Design review of a minibinder against a Haliotis tryparedoxin-like protein

The target was a tryparedoxin-like protein from Haliotis, possibly a single domain of it, with this sequence: MNSVVELLGDSLVDGNGQKVDPVSLTKERTVVGLYFGAQWCPPCRQFTKQLLAFFNHMASSKQDVALQLVYLSSDEEKEDFDEYFSTMPWLAVDFEHREVEARVSKHFNIVGLPTLILIDGATGDIITERGTSLIREDPEGERFPWRNDSE

The starting design was a 72-residue minibinder: SLYKFYVAIGRNPESVEAFEEFRKNYNGKEAIEEVLFKAHELREALRDGKASEEEVVRRFKEFLEELKKKYQ

Modelled complex:
């Protein structure tokens, strides 16, 4: 059983609120980015702009590796979640599944926002926990998905 | 409160303690946002192995002193 599927369960939604099967994240040559953020977090708002530019760049480029992003919200109100997620073209853990957000946050020992964790979709292995730095340092994704030993 | 979560740097409580003392007299939105951005920067430096925990806490405290001058 793939750890990405176990971790997320049936919690995924797209921008239209439609449920998404987490198995779609487990395909070969897929990188899953878990983005931990919140609307009330000023550094998150800045990072989301950087992440959006990166995501759009990678989507428009001919890449051997697909990037799938999942937003995990620390917002306390559904209205804040809905407003912020509406600016993102990727997936999220549905706000109704706050226990999943908490479980995933604890699993990765999330201590601050924003945080971006990259996972190999096929294996469930962590590629890097330094996603926010790597997006800033390599905004064109020239070394994406950053699978080096020095992380 | 929320600020504790965002000014914690590593396992050492000194950054949170320093921030709580700072905000007794420096609690405007602009100053707080600058602190949150700096804490994020330093947390990344620690995570990326570019600085030790002691160094990032020292740099955080120095930044708070700079802000005190700016927002007198």

The site on the target had a largely nonpolar side, formed by W40, P42 and P43 together with the loop from V111 to P114, and a polar side running from E129 to E137. Helix 3 of the binder spanned both, placing L36, F37 and H40 on the prolines and E44, R47 and D48 on the polar stretch, while helix 1 met target W40. All structures and binding changes described here came from computational prediction, and none was measured.

Trial 1, F37W, was predicted to impair binding. The binder's tryptophan lay against target P42, P43 and Q46, just as the phenylalanine had, but polar contacts further along helix 3 rearranged, with binder R47 trading its hydrogen bond to the target E129 backbone for one to T115. The larger ring may have altered how the helix sat.

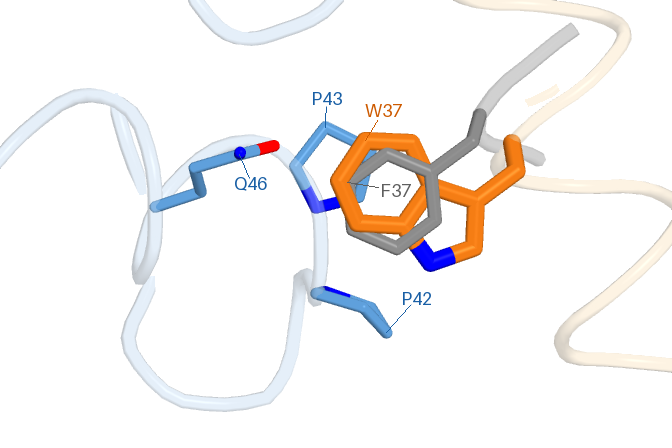
F37W is shown with the old side chain in gray, the new one in orange, and target P42, P43 and Q46 in blue. Each close-up shows one of several predicted models, with close polar atoms joined by dashes; the discussion ignores those that don't recur across predictions.

In trial 2, F37L, predicted affinity fell sharply. The binder could no longer be placed reliably on the target. Leucine is hydrophobic but lacks the flat aromatic face that stacks well on proline rings, which was probably what suited phenylalanine to target P42 and P43.

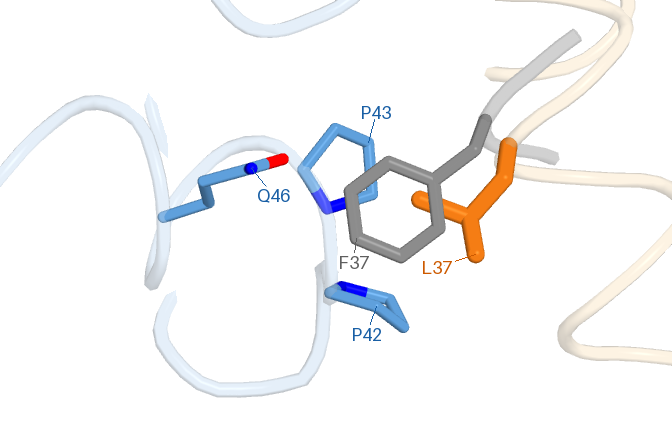
F37L is shown beside target P42, P43 and Q46.

Trial 3 made E44N, which was predicted to impair binding severely. In the starting design, this helix 3 glutamate formed a hydrogen bond with target T132 and a salt bridge with target R136. The variant gave no dependable complex to inspect, but a shorter, neutral asparagine could not have kept the charge pairing.

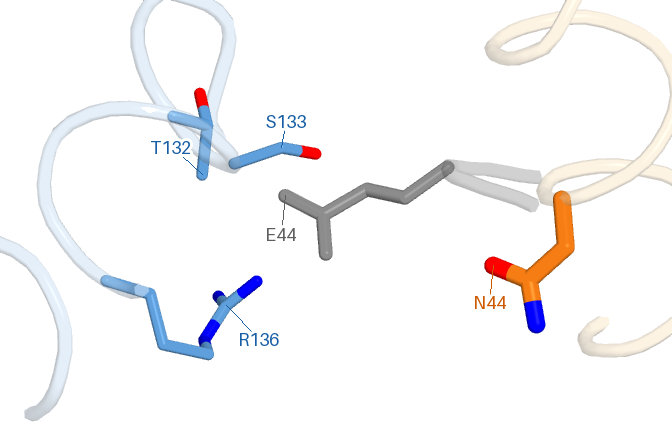
E44N is shown with target T132, S133 and R136.

Trial 4 combined E44Q+G49Y, and predicted affinity dropped steeply. The binding arrangement became uncertain. Glutamine has the reach of glutamate without its charge, again suggesting that the bridge to target R136 mattered. However, replacing binder G49, a loop residue with no consistent target contact, could also have strained the backbone.

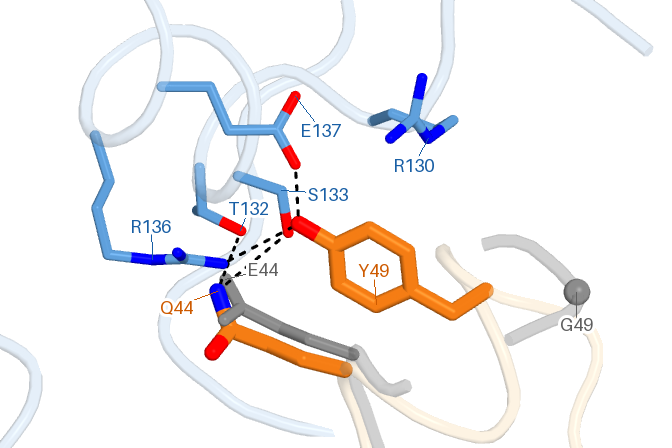
E44Q+G49Y is shown with target R130, T132, S133, R136 and E137.

With F37E in trial 5, predicted affinity fell far below that of the starting design. No trustworthy placement emerged. A carboxylate in place of the ring would be costly to bury against target P42 and P43, which offer it no hydrogen bond donor.

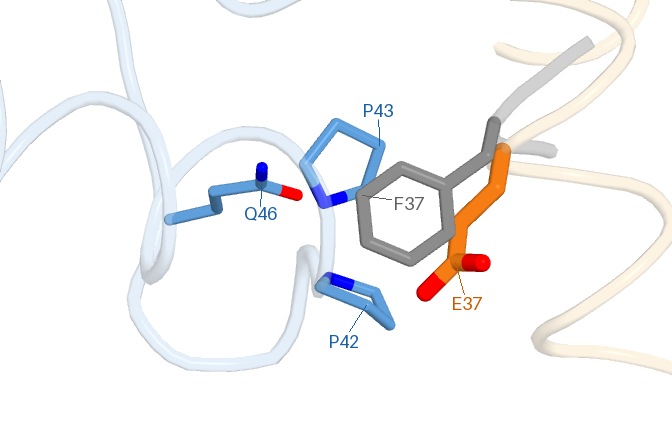
F37E is shown next to target P42, P43 and Q46.

Trial 6, F37I, lowered predicted affinity. The decline was milder than with leucine or glutamate, though the complex was too uncertain to show why. Together, the substitutions at binder position 37 suggested that the patch at target P42, P43 and Q46 preferred an aromatic ring of about phenylalanine's size.

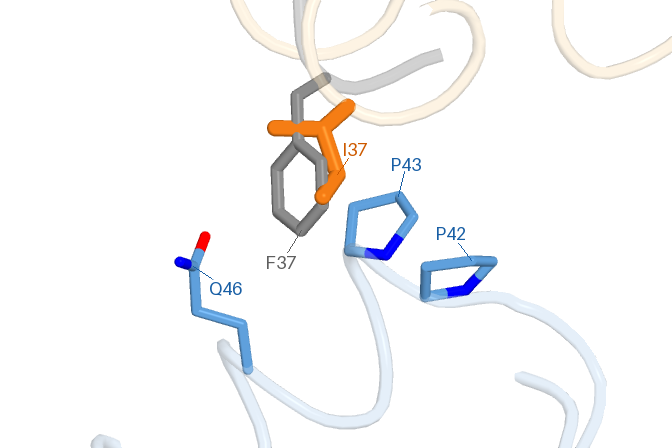
F37I is shown alongside target P42, P43 and Q46.

Trial 7 paired Y6K+E44K and was predicted to weaken binding greatly. Binder Y6, on helix 1, had rested against target W40, C41 and L113, while binder E44 paired with target R136. The lysines would bring a charge to a nonpolar patch and a like charge to the arginine. Either could have done the harm, and there was no reliable structure to consult.

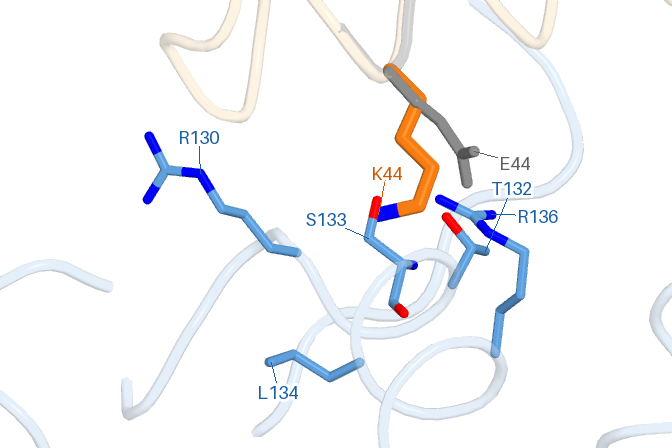
E44K is shown with the variant laid onto the earlier design's pose, among target R130, T132, S133, L134 and R136.

In trial 8, L36I was predicted to impair binding. The helix 3 leucine had touched both target P42 and P43, whereas isoleucine reached only P43, and binder R47 lost its hydrogen bond to the target E129 backbone. Branching closer to the backbone apparently covered the proline pair less well.

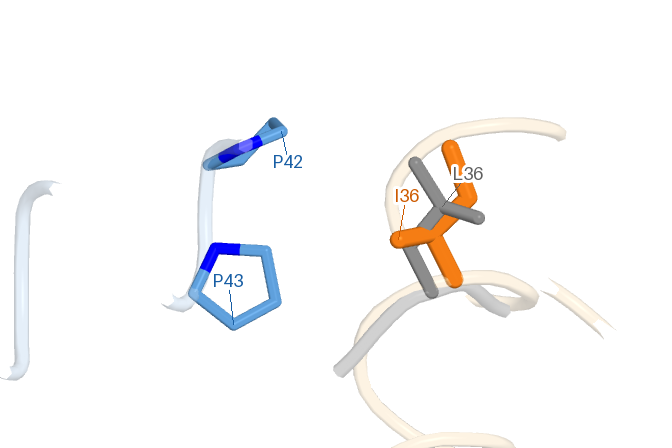
L36I is shown beside target P42 and P43.

Trial 9, D48P, brought a large fall in predicted affinity. The binder's aspartate had made a salt bridge with target R130 and a hydrogen bond with S133, despite lying near the like charge of target E137. Proline can make neither interaction and may also have distorted the end of helix 3, although the variant's position on the target was unresolved.

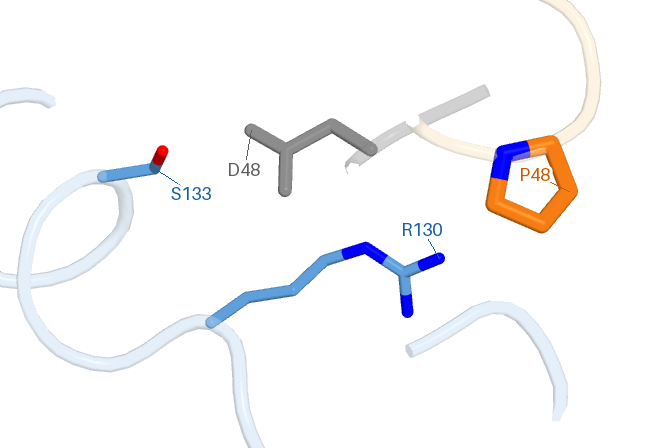
D48P is shown with the variant laid onto the earlier design's pose, near target R130 and S133.

Trial 10, K4R, was predicted to improve binding. The lysine on helix 1 had no consistent partner, and the arginine only grazed target V111, so the contacts did little to explain the gain. K4R was carried forward, and this variant replaced the starting design as the running best.

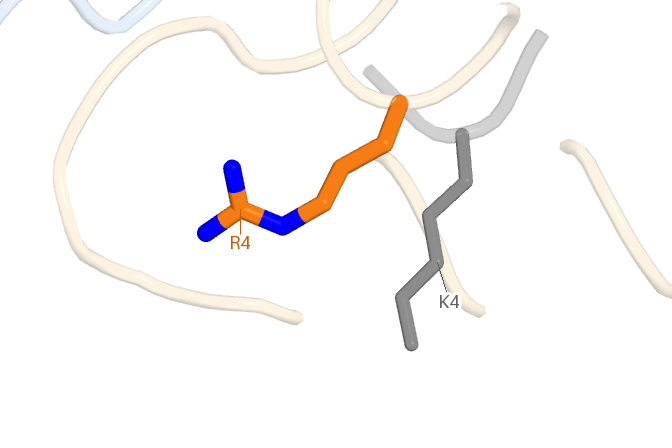
K4R is shown with no target residue close enough to be drawn.

Trial 11 added F5Y+E44D to the running best, and predicted affinity fell sharply. Binder F5 had lain against target L113 and shared a backbone hydrogen bond with it, but tyrosine only brushed the loop from I110 to L113. Binder D44 kept the salt bridge to target R136 and hydrogen bonds to T132 and S133, though no longer to the S133 backbone. Looser helix 1 contact or the shorter acid could have been responsible.

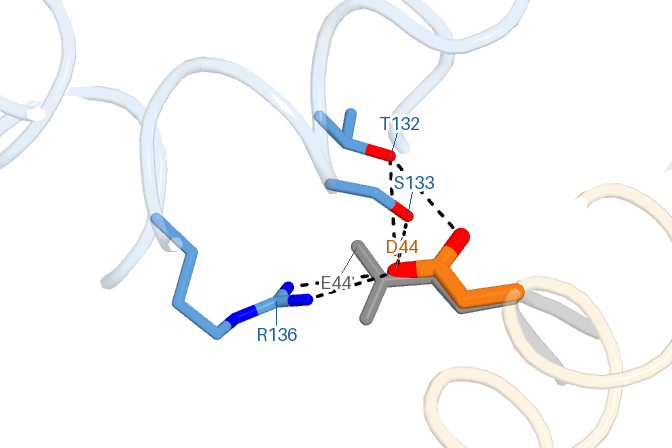
E44D is shown with target T132, S133 and R136.

Trial 12, E33D, left predicted affinity essentially unchanged. Either acid at this helix 3 position sat against target P42, and a new approach of binder K29 to the like charge of target R45 carried no evident net cost. The substitution was not kept.

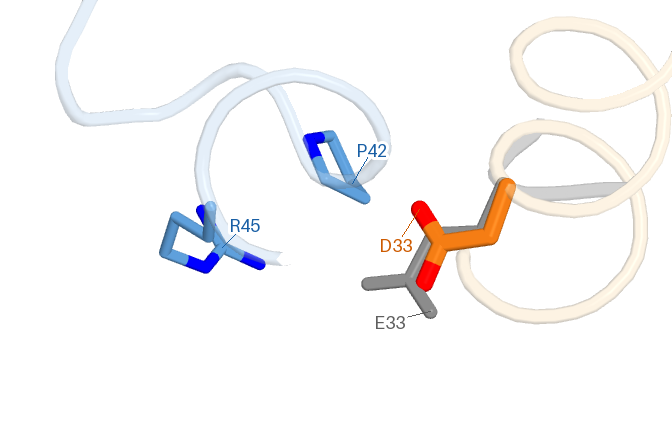
E33D is shown near target P42 and R45.

With Y3K in trial 13, predicted affinity rose. Neither residue at this helix 1 position held a steady contact with the target. Elsewhere, binder R47 gained a hydrogen bond to target T132 and binder Y6 came away from target L113, so the benefit was presumably indirect. The running best now carried Y3K+K4R.

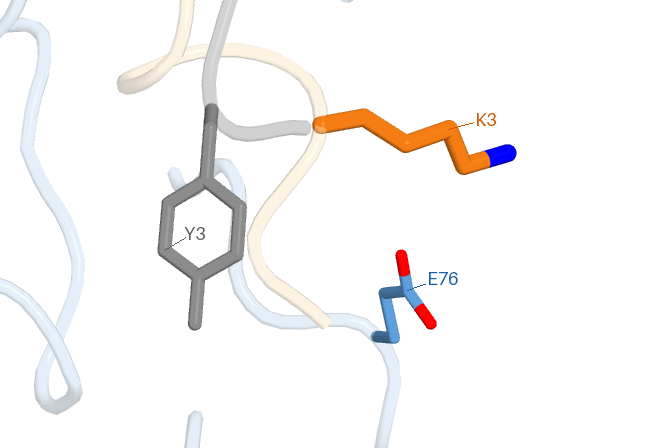
Y3K is shown near target E76, with the old binder laid onto the new pose.

Trial 14, V7E, was predicted to impair binding severely. The helix 1 valine had only skimmed target V111, while the glutamate gained a backbone hydrogen bond with target L113 and a salt bridge with R136. Yet the binder shifted, losing its L36 contact with target P43 and its R47 bond to target T132. The new interactions seem to have come at the expense of helix 3's fit.

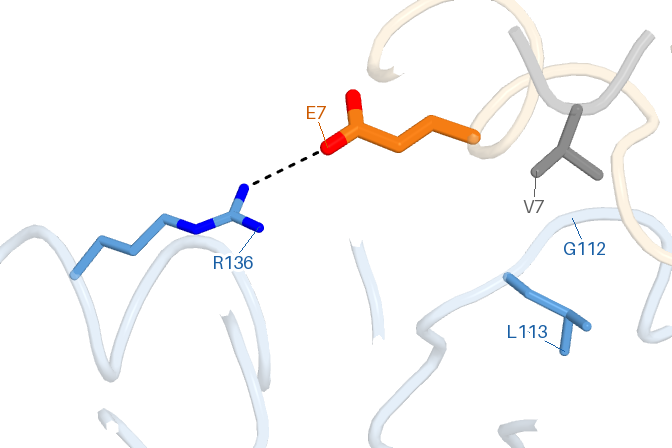
V7E is shown with target G112, L113 and R136, the old binder laid onto the new pose.

In trial 15, R47W reduced predicted affinity. The binder's arginine had lain along target R130 and donated a hydrogen bond to T132, whereas tryptophan made only glancing contact with target P114, T115, R130 and T132. Binder Y6 regained target L113, but a rigid ring was probably a poor replacement for a flexible donor in this polar region.

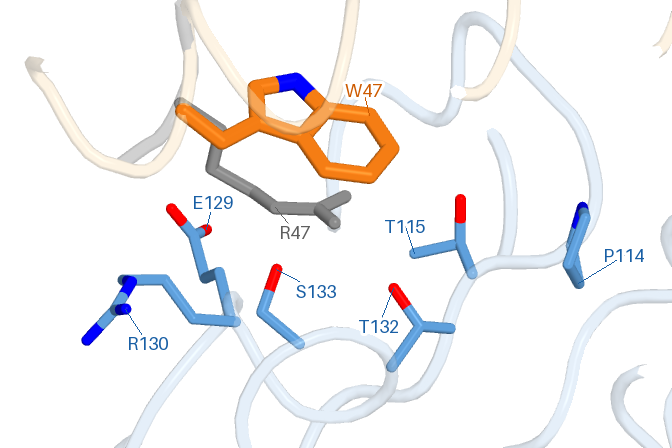
R47W is shown among target P114, T115, E129, R130, T132 and S133.

Trial 16 introduced N27P+L36F, and predicted affinity rose. In the running best, binder L36 touched only target P43, while phenylalanine spread across W40, P42 and P43. Binder E44 also settled against target S133. Wider aromatic coverage was a plausible cause, but P27, though it made no lasting target contact, might have helped by stiffening its binder loop. Neither was tested alone, and both joined the running best.

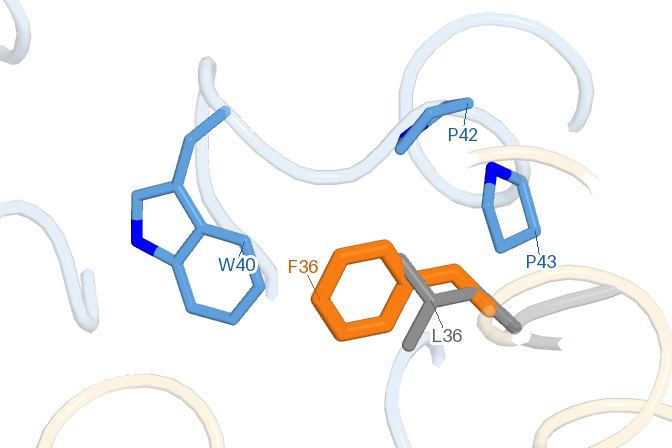
L36F is shown with target W40, P42 and P43.

Trial 17 made E33D on this background, where it was predicted to impair binding. Binder E33 now had a salt bridge to target R45, which it had lacked at trial 12. The shorter aspartate kept contact with target P42 but lost that bridge, and binder K29 again approached R45. Binder F36 and E44 also lost their packing with target W40 and S133, respectively. Length seemed to matter once there was a charge partner to reach.

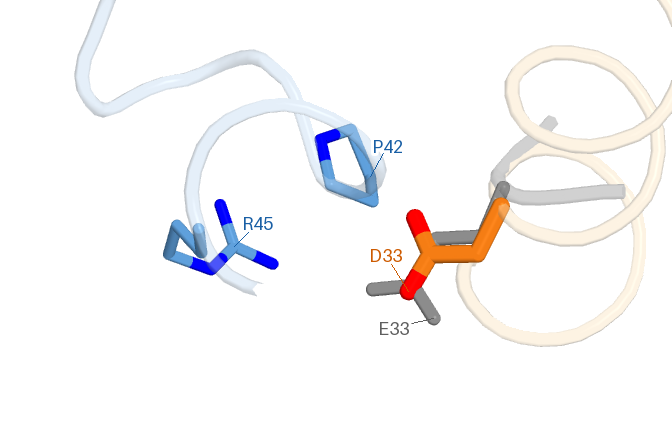
E33D is shown beside target P42 and R45.

Trial 18, V7E+A8L, caused a steep drop in predicted affinity. The backbone hydrogen bond of binder residue 7 moved from target G112 to L113, and the glutamate lay against target W40 and L113. Binder A8 had touched W40, whereas leucine met target P43 and L113. Binder F36 lost target W40 and binder E44 lost its packing on target S133, suggesting that charge or bulk on helix 1 disturbed the neighboring helix.

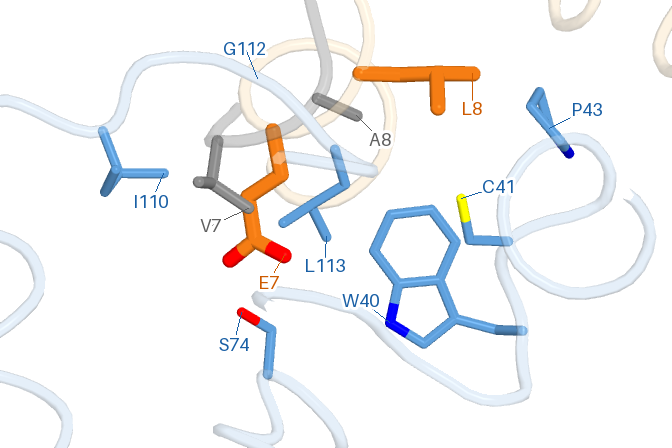
V7E+A8L is shown with target W40, C41, P43, S74, I110, G112 and L113.

In trial 19, V7E alone was predicted to weaken binding greatly. The glutamate made the same contacts as in trial 18, and binder E44 again lost its packing on target S133, so A8L was not needed for a large loss. Whether it reached target R136, as in trial 14, or lay against W40 and L113, glutamate appeared ill suited to a position facing a nonpolar loop.

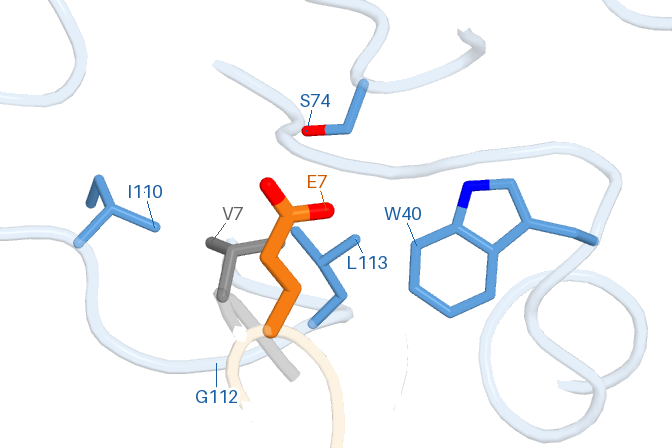
V7E is shown with target W40, S74, I110, G112 and L113.

The best design overall came from trial 16 and carried Y3K+K4R+N27P+L36F. Its interface was modelled with confidence, and its predicted affinity was far above that of the start. Its sequence was: SLKRFYVAIGRNPESVEAFEEFRKNYPGKEAIEEVFFKAHELREALRDGKASEEEVVRRFKEFLEELKKKYQ

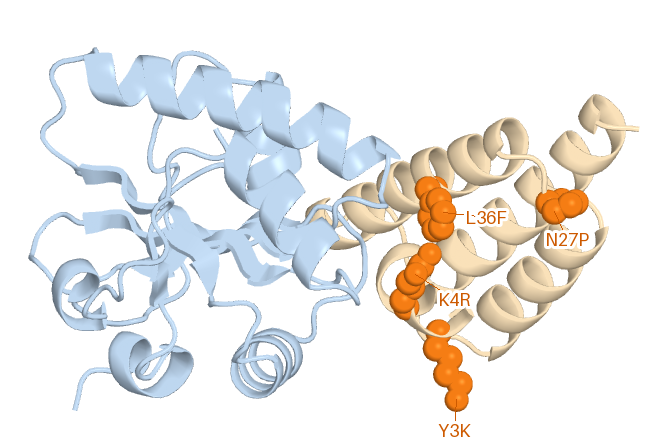
The whole final complex is shown with the target in pale blue, the binder in pale orange, and the side chains that differ from the start as orange spheres.

The predictions favored a binder whose helix 3 offered aromatic rings to the target's prolines and charged side chains to its polar stretch. Phenylalanine was the best residue tried at binder position 37, with F36 beside it covering target W40, P42 and P43, and binder H40 lying on target P43 and P114. Binder E44 paired with target R136 and bonded to T132 and S133, binder D48 paired with target R130, and binder E33 reached target R45. Position 47 suited a flexible donor, its arginine finally bonding to target T115 and the backbone of V111 and P114.

On helix 1, the predictions favored lysine at position 3 and arginine at position 4, the latter ending up against target W40 and in a salt bridge with E76. Small nonpolar residues at binder positions 7 and 8 fitted against target L113 and W40. The changes to avoid were aliphatic, acidic or larger side chains at binder position 37, isoleucine at 36, glutamate at 7, tryptophan at 47 and proline at 48. Every variant that replaced binder E44 was also predicted to bind far more weakly, although only asparagine was tested on its own.